A protein surface that mixes exposed nonpolar side chains with charged ones poses a double problem: a binder must shield the former from water without leaving the latter buried and unpaired. The target here, an HPr domain-containing protein, presented such a surface, mostly on helices, and variants of an antibody Fv were ranked against it. All structures and outcomes were computed predictions, and none was measured.

Target sequence: MRTKQVDIYQRYTPIPIAVLITAANCFDCDIYIDNGKSKVNVKNYDEMKKGLVTRNRNLLFYFDGKDEKAAEGRIEMLFQP

Starting Fv: VH: QVQLQESGPGLVKPSETLSLTCTVSGFSIPGSEWHWVRQAPGKGLEWLGVISAFGYQYYNTPFTSRLTISVDTSKNQFSLKLSSVTAADTAVYYCARIQGSYFDHWGQGTLVTVSS VL: EIVLTQSPDFQSVTPKEKVTITCRASQSPDYVLHWYQQKPDQSPKLLIKHASPSVSGIPSRFSGSGSGTDFTLTINSLEAEDAATYYCQQDVELPYTFGQGTKLEIK

In silico complex, binder last:
Amino acid sequence: MRTKQVDIYQRYTPIPIAVLITAANCFDCDIYIDNGKSKVNVKNYDEMKKGLVTRNRNLLFYFDGKDEKAAEGRIEMLFQP
Amino acid sequence: QVQLQESGPGLVKPSETLSLTCTVSGFSIPGSEWHWVRQAPGKGLEWLGVISAFGYQYYNTPFTSRLTISVDTSKNQFSLKLSSVTAADTAVYYCARIQGSYFDHWGQGTLVTVSS
Amino acid sequence: EIVLTQSPDFQSVTPKEKVTITCRASQSPDYVLHWYQQKPDQSPKLLIKHASPSVSGIPSRFSGSGSGTDFTLTINSLEAEDAATYYCQQDVELPYTFGQGTKLEIK
Repeated sequence: MRTKQVDIYQRYTPIPIAVLITAANCFDCDIYIDNGKSKVNVKNYDEMKKGLVTRNRNLLFYFDGKDEKAAEGRIEMLFQP
Repeated sequence: QVQLQESGPGLVKPSETLSLTCTVSGFSIPGSEWHWVRQAPGKGLEWLGVISAFGYQYYNTPFTSRLTISVDTSKNQFSLKLSSVTAADTAVYYCARIQGSYFDHWGQGTLVTVSS
Repeated sequence: EIVLTQSPDFQSVTPKEKVTITCRASQSPDYVLHWYQQKPDQSPKLLIKHASPSVSGIPSRFSGSGSGTDFTLTINSLEAEDAATYYCQQDVELPYTFGQGTKLEIK
């Protein structure tokens, strides 16, 4: 299991939630965000829509599976300017 | 059902630009990573670069000054341009897809010969 | 950059024998290490993903194993059709890299 904290306002234009969900669904590993109350499955649109805290600048991602290191790297690249 | 097919000139003159197109069918370009890989005759596989629907592109170090990869979503195609070619760029060029991890689909490959 | 070094470069083998091909990484790709088979005049074909047992549609005689920096492709009862070149590949870290290849020929 790997973790990555991401500043979601690092880019000039924020990444749309649909783009993040699409990227996460390219990997076999489990990908979720801990929003302090529950884990949010990044691959699931309804969970992301309901569970993502839009005011929180930094999100903590969890990656758990054999391709977790690749998923972490590719998700991190989405938020780089 | 996903299929990739390379197309372009099989002969390119030294110092000119090698230009290839990969036509994708059975899947939309915005959903994956799209790669170019080449193989000189009798040699191993060499990764050239990637373009991703997620907005990043990256070229292997020897090619950063000469390589451009681009996407035409309206035609469901992605392309390679390699400038200032020499005989060392003679190879079979493959387009390939990664969906998450590992190459799951490859084109048939197209031989490009750099010769006067 | 993660350099992948395969061994051996070439091996002449007898049908029905067990064949082992190794791939050593200059730094650990975790389990993001894959194996491809390439027959003459053909595109590469995925055999093993994530250093695991073979993927769906691949004969069970092919298996992958390993961790850290040392990985192995095993062919447990070589068939004549397995004459090909085999490549390891990592896509954990850019630039993505292939091993130099291992060519298997049948005696």

Heavy- and light-chain residues carry the prefixes H: and L:, and target residues carry none. Numbering is sequential along each chain. Each design was built on and compared with the baseline, the best design up to that point, initially the starting Fv.

H:F54I, in CDR-H2, was predicted to bind far more weakly. The phenylalanine had rested against V19 and L78, and the variant could not be placed reliably on the target. A smaller, β-branched side chain probably could not span these nonpolar residues as the ring had.

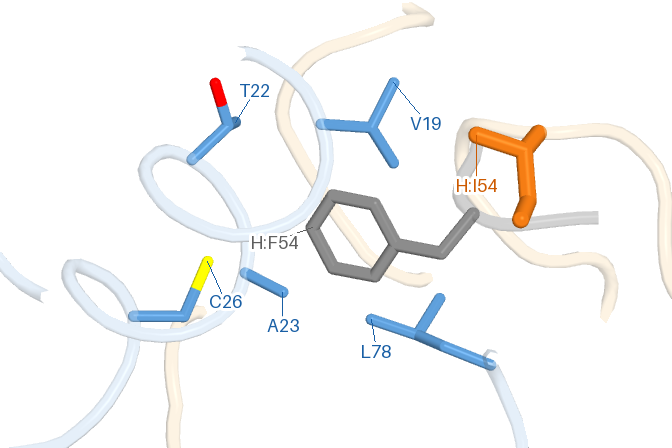
H:F54I overlaid on the baseline pose near V19, T22, A23, C26 and L78, with the old side chain gray, the new one orange and target residues blue. The close-ups each come from a single predicted structure, whose polar contacts are dashed; the text counts only contacts that most of the models share.

H:Q99E, in CDR-H3, was far inferior by the score. The glutamine had lain against C26, whereas the variant had no dependable binding mode. Glutamate has nearly the same shape, suggesting that its charge was poorly accommodated in the starting pose.

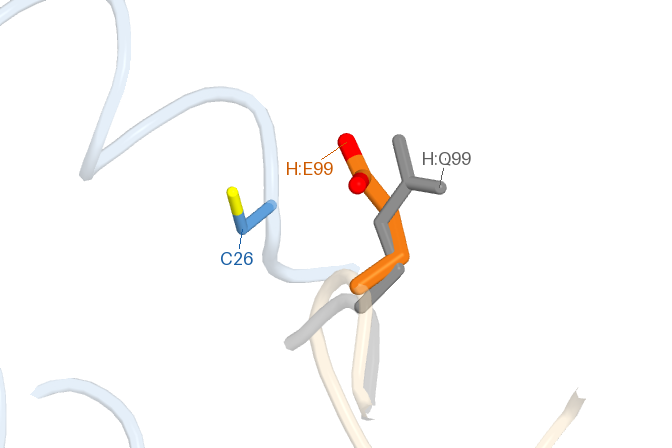
H:Q99E overlaid on the baseline pose beside C26.

H:E33D, in CDR-H1, was predicted to destabilize the complex greatly. The glutamate had packed against R74 and formed a salt bridge with it; with aspartate, the arrangement of the complex was uncertain. Aspartate keeps the charge but is one methylene shorter, so lost reach was the likely cause.

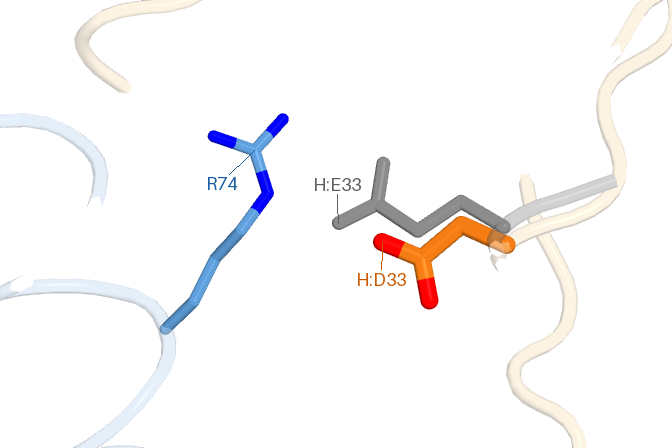
H:E33D overlaid on the baseline pose beside R74.

H:Y56K/H:S101D, spanning CDR-H2 and CDR-H3, was predicted to bind much worse. H:Y56 had covered M77, while H:S101 had made no consistent contact. No credible pose emerged, and either the loss of the ring or one of the new charges could have been responsible.

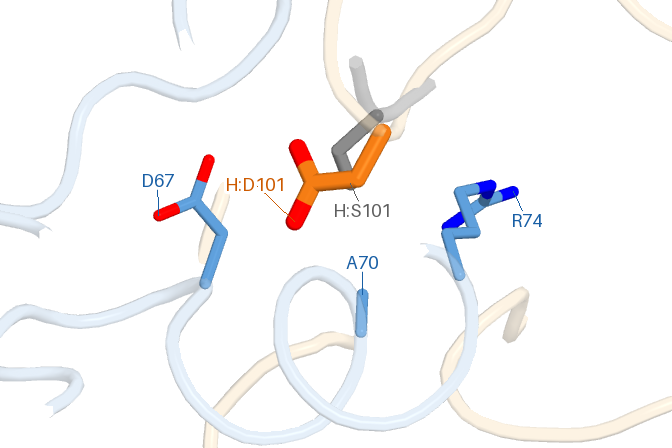
H:S101D overlaid on the baseline pose near D67, A70 and R74.

H:F54M/L:L94Q, in CDR-H2 and CDR-L3, was greatly inferior by the score. The original side chains had met V19 and L78, and M77, respectively, and the variant's contacts could not be assigned. Exchanging a ring for a flexible chain and a leucine for a polar amide presumably left this hydrophobic patch poorly covered, although neither substitution was tested alone.

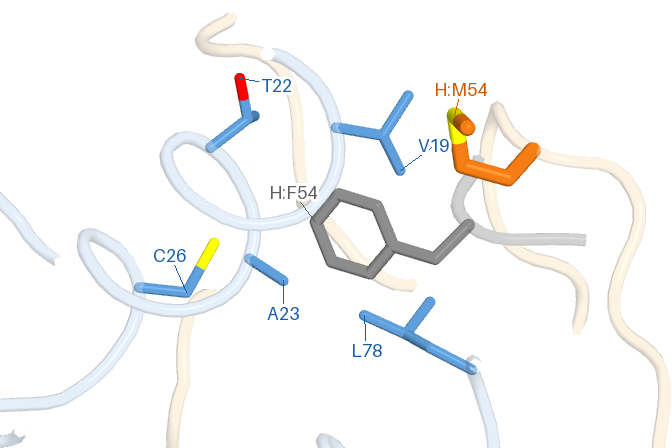
H:F54M overlaid on the baseline pose near V19, T22, A23, C26 and L78.

With H:Y56G, predicted binding was far weaker. Glycine removed the side chain that had met M77, and the Fv no longer docked convincingly. Lost nonpolar packing and a more flexible loop may both have contributed.

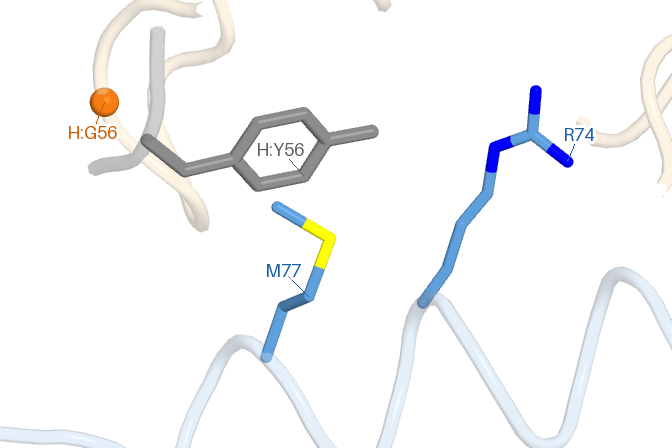
H:Y56G overlaid on the baseline pose near R74 and M77.

H:P30T/H:I98L, in CDR-H1 and CDR-H3, was superior by the score and became the baseline. H:T30 grazed T22, where proline had made no persistent contact, and H:98 traded a marginal contact with R74 for one with C26. The pose shifted: H:E33 packed against A23 and C26 instead of R74, H:F54 reached A18, and H:Y56 moved from M77 to R74 and L78. The H:G100 backbone gave up its hydrogen bond to R74 and bonded to the C26 backbone. This reseating probably mattered more than the light contacts of the new residues, whose effects could not be separated.

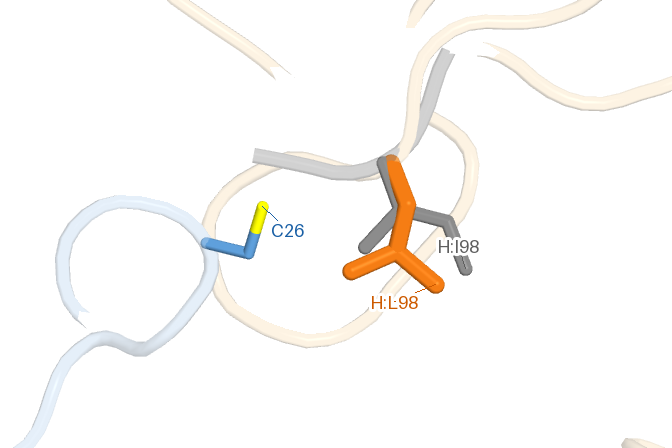
H:I98L beside C26, with the previous binder overlaid on the new pose.

H:G100R/H:S101Y, in CDR-H3, was predicted to be strongly destabilizing. Both original residues had formed main-chain hydrogen bonds with the C26 backbone, and H:S101 had also leaned on D67. The variant's placement was unreliable, plausibly because a loop lying so close to the target had little room for added bulk.

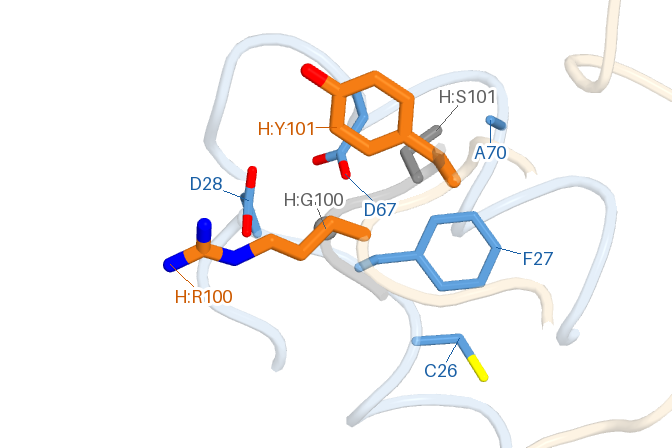
H:G100R/H:S101Y with C26, F27, D28, D67 and A70.

For H:Y56I/H:Y58M, both in CDR-H2, the prediction was much worse binding. H:Y56 had lain against R74 and L78, and H:Y58 against M77; without them, no trustworthy pose was obtained. Both replacements are hydrophobic, which suggested that ring shape or size mattered at one or both positions.

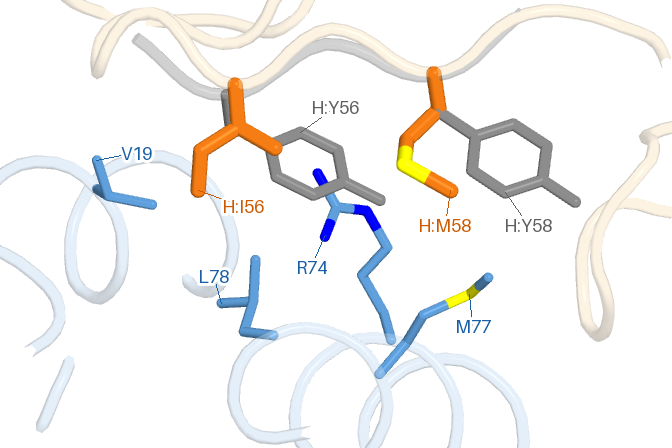
H:Y56I/H:Y58M overlaid on the baseline pose near V19, R74, M77 and L78.

H:Y56R was predicted to bind more weakly. In place of the ring's packing against R74 and L78, the arginine hydrogen-bonded to the backbone of M77, Q80 and P81 and came close to the like-charged R11. The Fv moved, gaining a salt bridge between L:D30 and R2 but losing the contacts of H:E33 with A23 and C26 and of H:F54 with A18. The new polar interactions apparently did not repay the lost packing and probable repulsion.

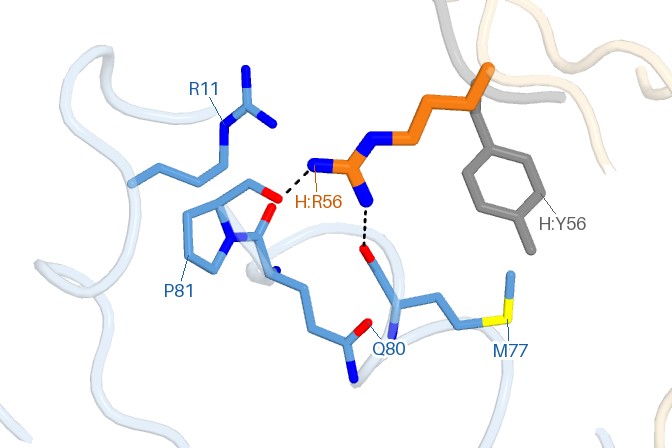
H:Y56R with R11, M77, Q80 and P81, with the previous binder overlaid on the new pose.

H:S52T/L:D30E, in CDR-H2 and CDR-L1, was inferior by the score. H:S52 had brushed V19 and T22, whereas threonine made no lasting contact. L:E30 stayed against K69 and reached R2 in a salt bridge, but also approached the negatively charged E68. In an altered pose, H:E33 left A23 and C26 for M77, and H:F54 left A18 while gaining contacts with I15 and R11. The displacement or the adjacent negative charges may have outweighed the new ion pair.

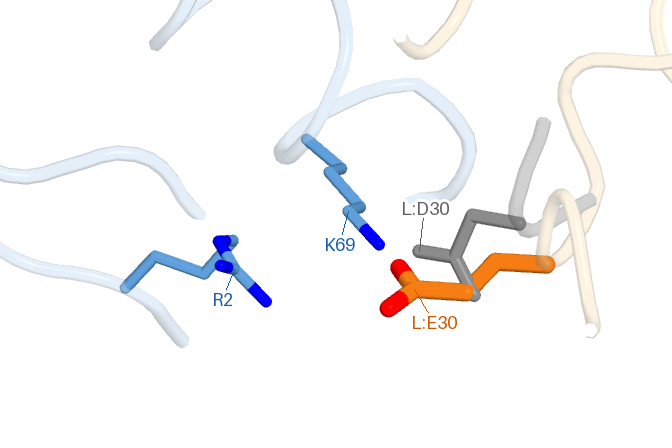
L:D30E with R2 and K69.

H:Y56F was predicted to bind more tightly and was carried forward. Phenylalanine retained the tyrosine's contacts with R74 and L78 and added M77. Hydrogen bonds formed from H:S101 to D67 and from L:Y96 to R74, while those from H:Q99 to the N25 backbone and from the L:S28 backbone to K69 lapsed, as did the contact of H:E33 with A23. Removing the hydroxyl probably let the ring settle more fully onto the nonpolar patch.

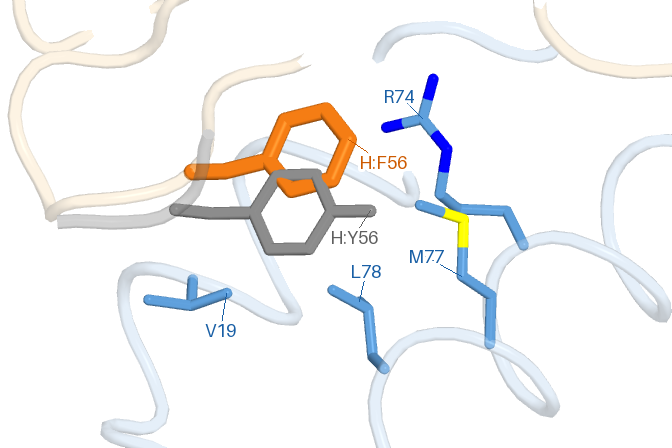
H:Y56F with V19, R74, M77 and L78.

L:P29I/L:P53D, in CDR-L1 and CDR-L2, was predicted to stabilize the complex and became the new baseline. Neither proline had engaged the target consistently. L:I29 only skimmed K69, but L:D53 packed against K66 and formed a salt bridge with it, and neighboring L:S52 gained a hydrogen bond to the same lysine. H:Q99 regained its bond to the N25 backbone, although the salt bridge between L:K49 and D28 and some light-chain packing against D67 and A70 were lost. Pairing K66 was a plausible source of the gain, but removing either proline could also have changed how its loop lay.

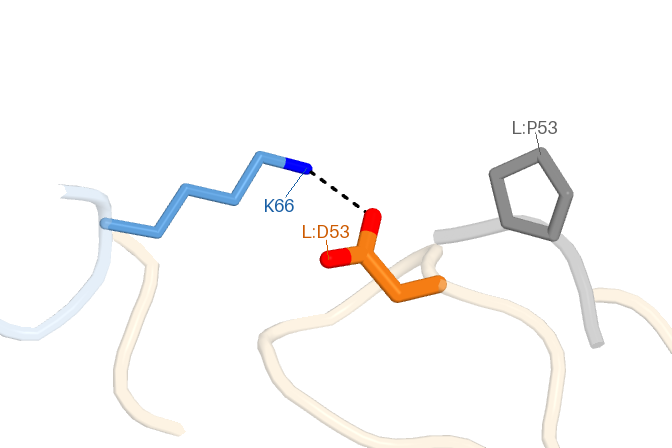
L:P53D beside K66.

H:F54Y/H:F56S was predicted to bind far worse. H:F54 had covered A18 and V19, whereas the tyrosine lay against I15, P16 and V19. Serine gave up the packing against R74, M77 and L78 for a glancing contact with R11. As the Fv shifted, H:Y58 left M77, and H:E33 and H:L98 left C26, while some contacts of the starting pose returned. The result was consistent with a need for a ring at H:56, though the added hydroxyl at H:54 may have contributed.

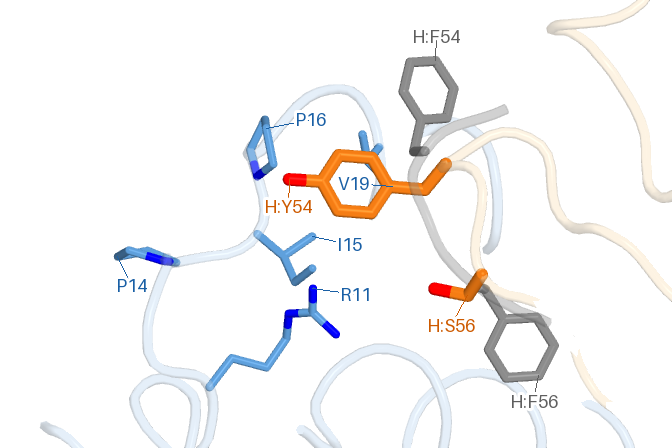
H:F54Y/H:F56S with R11, P14, I15, P16 and V19, with the previous binder overlaid on the new pose.

H:S52D left predicted binding essentially unchanged and was not retained. Serine had lightly touched T22, and aspartate lightly touched both V19 and T22. Elsewhere, H:F56 reached V19, and L:H50 exchanged packing against D28 for a hydrogen bond to it and packing against D67. The charge was presumably tolerated because this side chain had so little contact with the target.

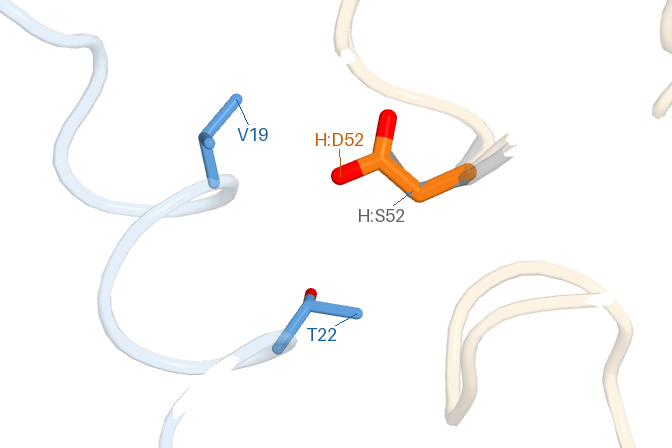
H:S52D with V19 and T22.

H:F56W/H:Q99E was comparable to the baseline by the score and did not replace it. Tryptophan kept the contacts with R74, M77 and L78 and extended to V19. Glutamate, which cannot donate a side-chain hydrogen bond when ionized, lost the glutamine's bond to the N25 backbone and only grazed N25 and C26. H:Q99E alone had been strongly unfavorable in the starting Fv, so either the larger ring offset a penalty or the later pose accommodated the charge better.

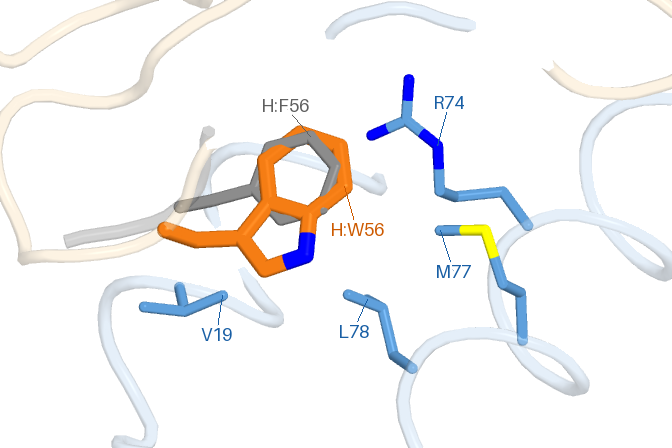
H:F56W with V19, R74, M77 and L78.

The best design overall carried H:P30T/H:Y56F/H:I98L/L:P29I/L:P53D. It was far superior to the starting Fv by the score, and its interface was predicted with confidence.

Final Fv: VH: QVQLQESGPGLVKPSETLSLTCTVSGFSITGSEWHWVRQAPGKGLEWLGVISAFGFQYYNTPFTSRLTISVDTSKNQFSLKLSSVTAADTAVYYCARLQGSYFDHWGQGTLVTVSS VL: EIVLTQSPDFQSVTPKEKVTITCRASQSIDYVLHWYQQKPDQSPKLLIKHASDSVSGIPSRFSGSGSGTDFTLTINSLEAEDAATYYCQQDVELPYTFGQGTKLEIK

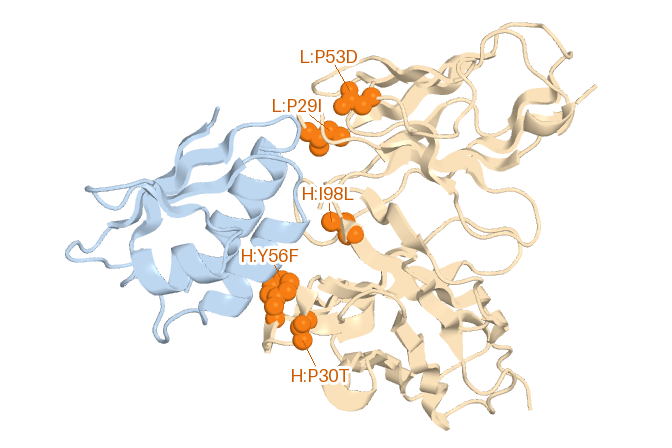
The whole final complex, with the target pale blue, the binder pale orange and the side chains that differ from the start as orange spheres.

The predictions favored a binder that covered the target's nonpolar patch with aromatic rings: H:F54 against A18 and V19, H:F56 against R74, M77 and L78, and H:Y58 against M77, with L:L94 alongside. At H:56, phenylalanine was preferred to tyrosine, and tryptophan was tolerated in the one combination tested. The target's basic residues were met by acidic side chains, with the full length of glutamate at H:33 for R74 and, less firmly established, aspartate at L:53 for K66. CDR-H3 lay close to the end of a helix, with H:L98 against C26, the H:Q99 amide bonded to the N25 backbone, and small residues at H:100 and H:101 pairing their main chain with that of C26. The predictions disfavored replacing the CDR-H2 rings with small, aliphatic or positively charged residues, shortening H:E33, and enlarging H:G100 and H:S101 together. They also disfavored designs that gained a peripheral salt bridge while bringing like charges together and giving up packing against A18, A23 and C26.